The target was the small subunit of exodeoxyribonuclease 7 from Alphaproteobacteria: MNENKKKDISFEEAMKDLEKIVEELNNGDLDLEKAINAYEKGVVLKNICEEKLKNAKERVEKIKPDDLEKV

The starting binder was an antibody Fv: VH: QVQLVQSGAEVKKPGASVKVSCKASGYTSTIYYIHWVRQAPGQGLEWMGTILNLADDTNYAQKFQGRVSMTRDTSTSTVYMELSSLRYEDTAVYYCARRDLDFDSDDFGKSLRYFKYWGQGTLVTVSS VL: QSVLTQPASVSGSPGQSITISCTGTSSDVRSINYISWYQQHPGKAPKLMIYEVSKRPSGVSSRFSGSKSGNTASLTISGLQAEDEADYYCFSGAGLYTGVFGGGTKLTVL

In silico complex, binder last:
């Protein structure tokens, strides 16, 4: 059986979803239960975004200046 | 099929630490929490804490705060629960359970507040 | 912290219906709205039977149903069978990061 691979959420996707949630919360249109759920989703997305930025920063810090000059 | 496979049974002395692994395999959601639940002999289920698979996002039950540590290795889809300063009362079966997050749902947190997938359990015996 | 109270045991005869209650004592109204139910046979991991009070996952018999009234959630098993003899736990995941199990109910099929 072929594995149906689902792509991990990208940083750009997580940021877009987070921005949408912040907008929904700022508009004040949500009832209390929906506002709590939106906030919880935002916390998860924030933590994912922070982890992806940390990993990207670590990769950039491993690039040597000489490698950039090989073009 | 999603599966959660835990490390084997352990026998420990009081005061030692134990580290139990839980490896997730199969394909479904890529974002999930792994929760740890223990069951002492003849007792009910006791929630210990949780960790997000993709980030340093942990939360521990107050009873275990200071003794439990949950970590992850995303490259192997494995989470770990470490319980330190073991006591005889920590003798239990330790389960991992997976709670998927569905970011496409209109009611994100509402529909994902349950444990669909469980590991087989890991018996930890604390004895002298 | 929320507490979920279940009867220690219930019993029934094959073919009967039985109900297991799960009563919250917290003012947190979300605790009852997110009840899930788990079946556990001896030596086995728990199995999800009901989520979000009344929803049944695929592969779970329609003999299992859930409901709530006030501050009490209920699991009902109709057409009781010998294999239904197990421990049953309710769980409330009121927050993403927290949760509590009920004390469990032993179901005996006589």

The site was largely helical. Heavy-chain loops covered a hydrophobic patch formed by target I9, V44, L45 and I48, while both chains met a polar stretch from target E33 to K41. Residues are numbered sequentially along each chain. All structures and binding outcomes were computed, and none was measured experimentally. Each variant was compared with the parent sequence, the best design up to that point.

## Variant 1

On this prediction, heavy-chain L54Q with F103L made binding no different. In CDR-H2, glutamine exchanged a marginal contact with target E51 for a hydrogen bond to target D8. In CDR-H3, the smaller leucine retained target L45 and a backbone hydrogen bond with K41, but lost V44.

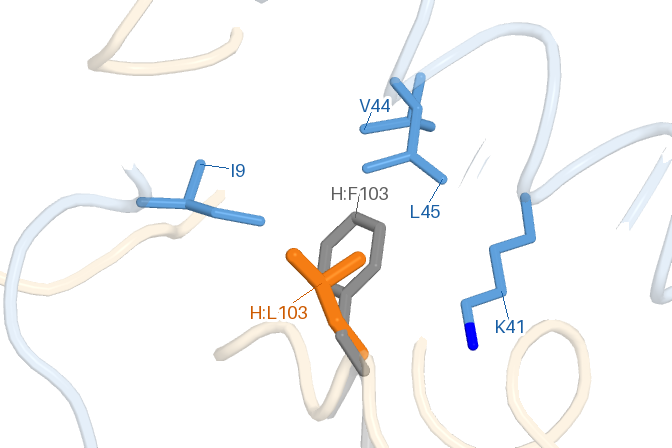
Heavy-chain F103L is shown near target K41, V44 and L45, with the old side chain gray, the new one orange and the target blue. Here and below, any dashes link polar atoms that lie close in one sampled model; some don't hold up in repeat predictions, and the text doesn't count them.

## Variant 2

With heavy-chain G109L and light-chain L96N, predicted binding stayed put. Leucine added CDR-H3 contacts with target N37 and E40, whereas asparagine in CDR-L3 largely withdrew from E40. The pose shifted and the salt bridge from heavy-chain R113 to target E40 disappeared, so gains and losses may have cancelled.

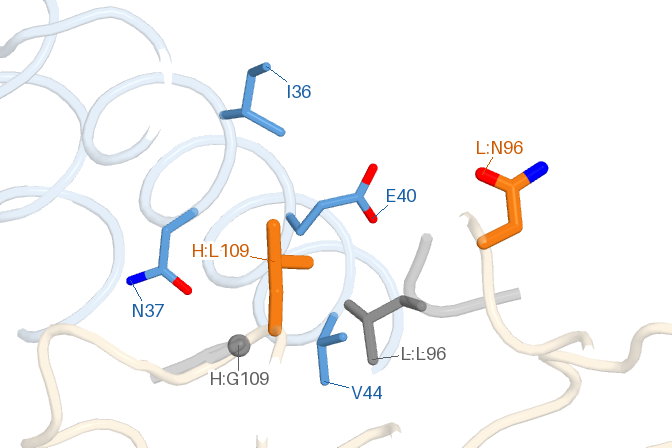
Heavy-chain G109L and light-chain L96N are shown near target N37 and E40.

## Variant 3

In this binder, heavy-chain F103W and D107E did not alter modelled binding. Tryptophan lay against target K41, V44 and L45, much as phenylalanine had, though without the backbone hydrogen bond. Neither acid at CDR-H3 position 107 engaged the target consistently.

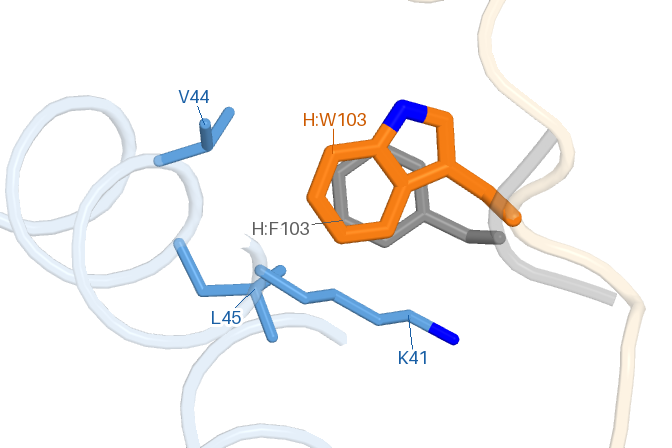
Heavy-chain F103W is shown with target K41, V44 and L45.

## Variant 4

Swapped into the parent sequence, heavy-chain I31T and light-chain Y34V left predicted binding unchanged. In CDR-H1, threonine gave up most of isoleucine's contact with target I9 and I48. In CDR-L1, valine lost tyrosine's hydrogen bond to target E33. A new backbone hydrogen bond between heavy-chain G109 and target N37 may have compensated.

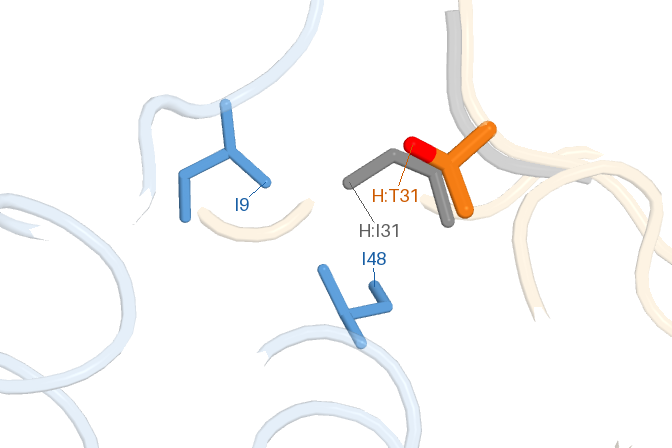
Heavy-chain I31T is shown with target I9 and I48.

## Variant 5

In simulations, the variant carrying heavy-chain F103L and light-chain T98I was predicted to bind about as favorably as the parent sequence. Leucine again lost target V44, which light-chain L96 now reached. Position 98, in CDR-L3, had no lasting target contact with either side chain.

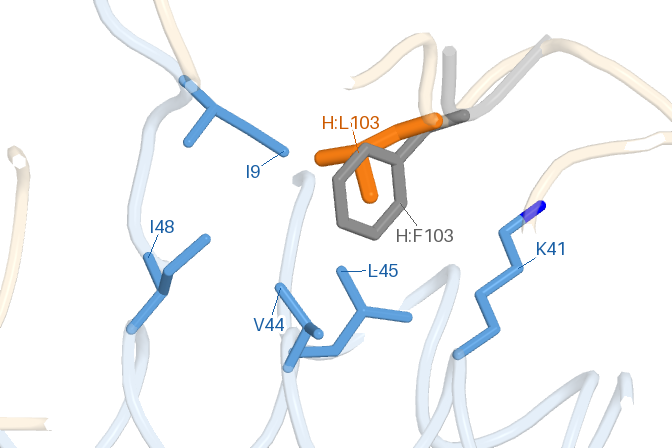
Heavy-chain F103L is shown among target I9, K41, V44, L45 and I48.

## Variant 6

Heavy-chain L54S, G109T and K110Y made no difference to predicted binding. Serine and threonine remained peripheral. Tyrosine, replacing an unengaged CDR-H3 lysine, lay along target N37, E40 and K41 and hydrogen-bonded to the backbone there. Heavy-chain F108 moved from target K41 toward E24 and L30, suggesting a rearranged loop with no net benefit.

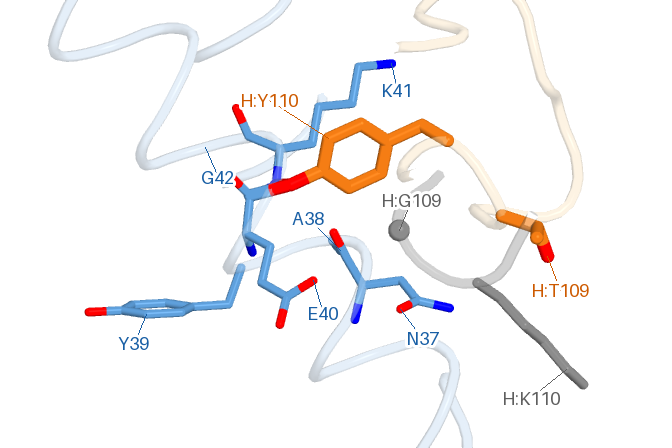
Heavy-chain K110Y and G109T are shown near target N37, E40 and K41, with the old binder laid onto the new pose.

## Variant 7

With heavy-chain I31M, Y33K and G109L, predicted binding went down. No reliable pose emerged, so the new contacts were unknown. In the parent sequence, I31 had touched target I9 and I48, and Y33 target V44. A charged lysine beside this hydrophobic patch was a plausible cause, but was not tested alone.

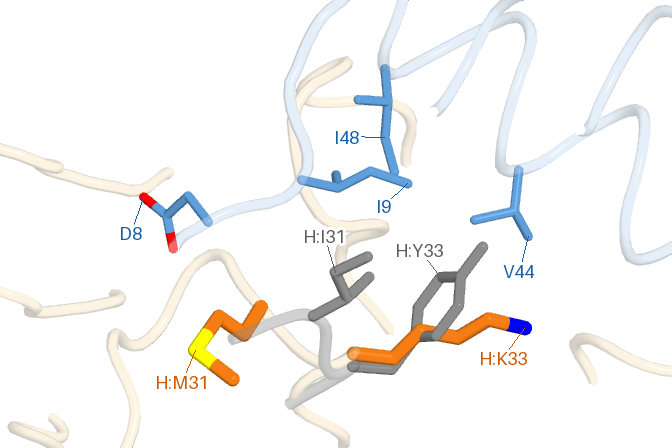
Heavy-chain I31M and Y33K are shown near target I9, V44 and I48, with the variant laid onto the earlier pose.

## Variant 8

Light-chain Y34Q and L96R did not alter modelled binding. Glutamine only grazed target E33, losing tyrosine's hydrogen bond. Arginine reached target V43 and formed a salt bridge with E40, but heavy-chain R113 lost its own, so one cation apparently just replaced another.

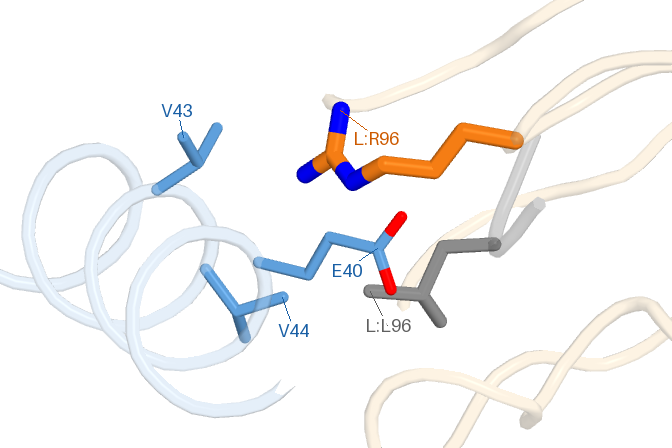
Light-chain L96R is shown with target E40, V43 and V44.

## Variant 9

Swapped into the parent sequence, heavy-chain D57L and K110S boosted predicted binding. The CDR-H2 aspartate had hydrogen-bonded to target N47, whereas leucine rested against V43, V44 and N47, a better chemical match for the valines. Serine added a hydrogen bond to target E40. Either mutation could have been responsible, and both were carried forward.

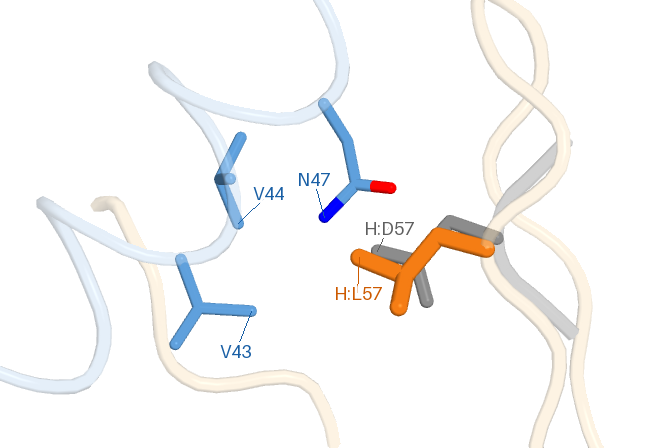
Heavy-chain D57L is shown with target V43, V44 and N47.

## Variant 10

In simulations, the heavy-chain L54Y and D56N variant was computed to bind about as well as the new parent sequence. Tyrosine spread over target I48, E51 and K52, where leucine had made little contact, and asparagine removed a negative charge near E51. Why these CDR-H2 changes brought no gain was unclear.

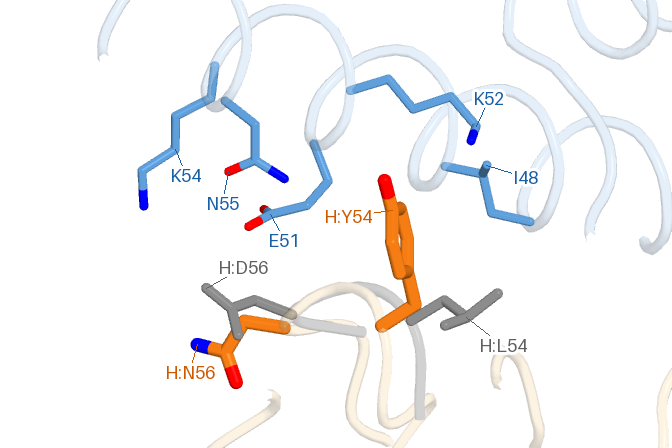
Heavy-chain L54Y and D56N are shown near target I48, E51 and K52.

## Variant 11

On this prediction, heavy-chain F103Y with G109S made binding no different. In this parent sequence, F103 lay against target I9 and D17. Tyrosine kept I9, reached L45 and hydrogen-bonded to D17, while serine bonded to target E40. Heavy-chain I31 lost target I48, perhaps offsetting these additions.

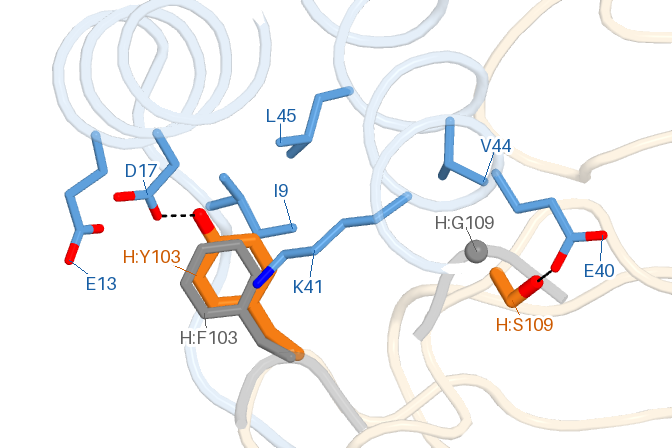
Heavy-chain F103Y and G109S are shown near target I9, D17, E40 and L45.

## Variant 12

With heavy-chain S110L, predicted binding went up. Serine's hydrogen bond to target E40 gave way to a backbone hydrogen bond with K41. Heavy-chain Y33 and R99 took over E40, and heavy-chain D106 paired with target K20. The benefit probably came from repositioning CDR-H3, since leucine itself showed no new hydrophobic contact. The mutation was retained.

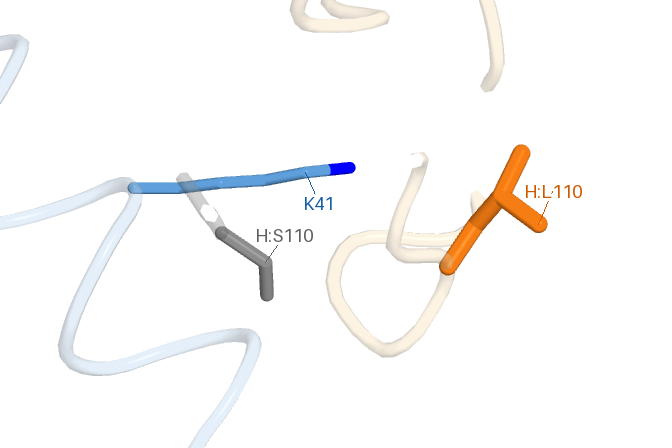
Heavy-chain S110L is shown with target K41, with the old binder laid onto the new pose.

## Variant 13

In this binder, heavy-chain L112D with light-chain Y34W and G99T strengthened modelled binding. Aspartate turned an unengaged CDR-H3 position into a salt bridge with target K41, possibly offsetting heavy-chain R99, now near that lysine. Tryptophan preserved tyrosine's packing and hydrogen bond with target E33 but lost N37. CDR-L3 position 99 still had no stable contact. Their separate effects were unresolved, and all three entered the parent sequence.

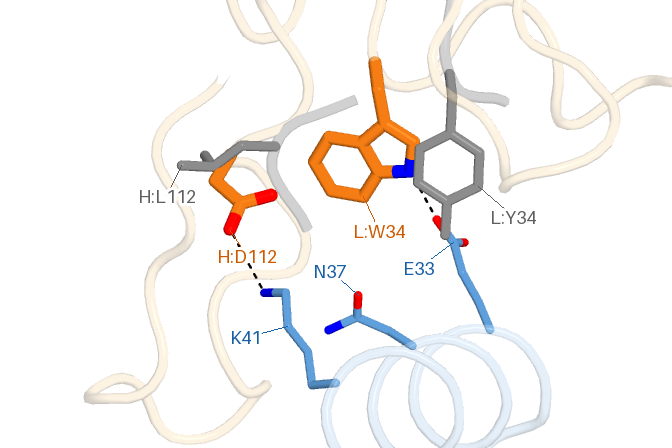
Light-chain Y34W and heavy-chain L112D are shown near target E33, N37 and K41.

## Variant 14

Introduced into the parent sequence, heavy-chain G26D and F108Q impaired predicted binding. G26, in CDR-H1, had merely brushed target K5. F108, in CDR-H3, had nestled against target I21, E24 and A38, with backbone hydrogen bonds to N37 and K41. Neither replacement held the target, and losing the aromatic anchor was the likelier cause.

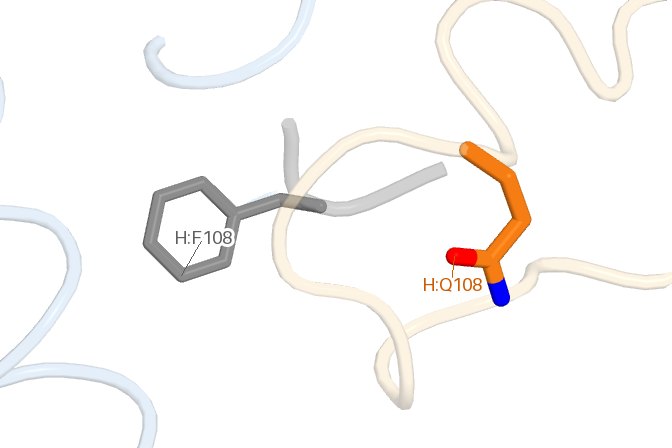
Heavy-chain F108Q is shown with the old binder laid onto the new pose and no target residue close enough to draw.

## Variant 15

In simulations, the light-chain R30G variant was predicted to bind less favorably than the parent sequence. The CDR-L1 arginine had lain against target E33, a contact glycine could not keep, and light-chain W34 lost its hydrogen bond to that glutamate. The long, positive side chain may have steadied the loop against this acidic surface.

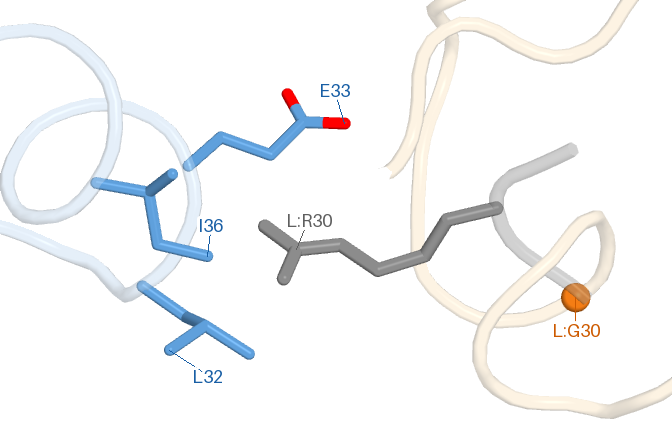
Light-chain R30G is shown near target L32, E33 and I36.

## Variant 16

On this prediction, heavy-chain F103I made binding weaker. Isoleucine kept target K41 and L45 but exchanged V44 for D17, while heavy-chain D107 and F108 lost backbone hydrogen bonds to target N37 and K41, respectively. Leucine had lost V44 without penalty in the starting background, so isoleucine's β-branched shape may have disturbed the loop.

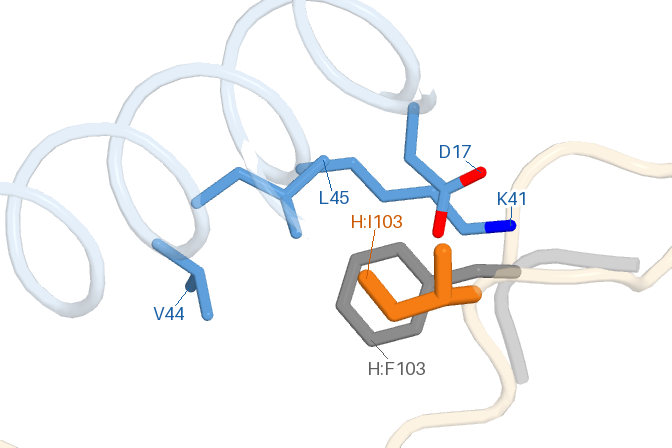
Heavy-chain F103I is shown with target D17, K41, V44 and L45.

## What the predictions favored

The best design was variant 13, with heavy-chain D57L, K110L and L112D and light-chain Y34W and G99T. It was predicted to bind far better than the starting antibody, although its modelled interface was only moderately confident.

Its sequence was: VH: QVQLVQSGAEVKKPGASVKVSCKASGYTSTIYYIHWVRQAPGQGLEWMGTILNLADLTNYAQKFQGRVSMTRDTSTSTVYMELSSLRYEDTAVYYCARRDLDFDSDDFGLSDRYFKYWGQGTLVTVSS VL: QSVLTQPASVSGSPGQSITISCTGTSSDVRSINWISWYQQHPGKAPKLMIYEVSKRPSGVSSRFSGSKSGNTASLTISGLQAEDEADYYCFSGAGLYTTVFGGGTKLTVL

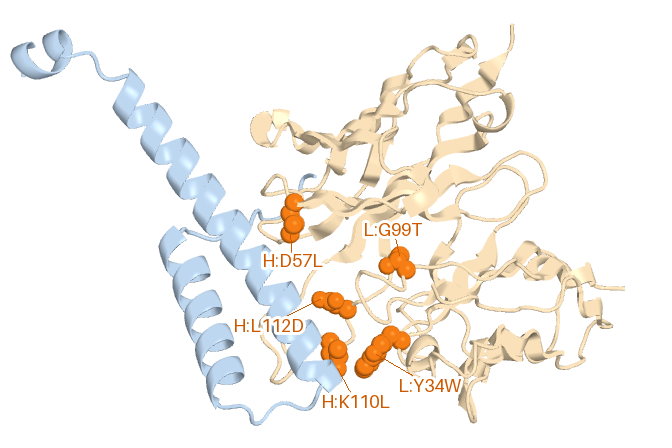
The whole final complex is shown with the target pale blue, the binder pale orange and side chains differing from the start as orange spheres.

The predictions favored nonpolar cover for target V43, V44, L45 and I48, supplied by heavy-chain I31, Y33, L52, L57, L101 and F103, together with heavy-chain F108 against target I21 and A38. Along the polar stretch, they favored leucine over serine at heavy-chain position 110 and light-chain R30 beside target E33. An acid at heavy-chain 112 facing target K41 and tryptophan at light-chain 34 also appeared suitable, although these, like L57, improved the predictions only alongside other mutations.

The predictions argued against isoleucine at heavy-chain 103 and glycine at light-chain 30, and less certainly against glutamine at heavy-chain 108 or lysine at heavy-chain 33. Extra contacts at heavy-chain 54 and 109 brought no evident gain. Overall, they favored a binder that covered the hydrophobic patch, complemented the neighboring charges and preserved the CDR-H3 backbone bonds to target N37 and K41.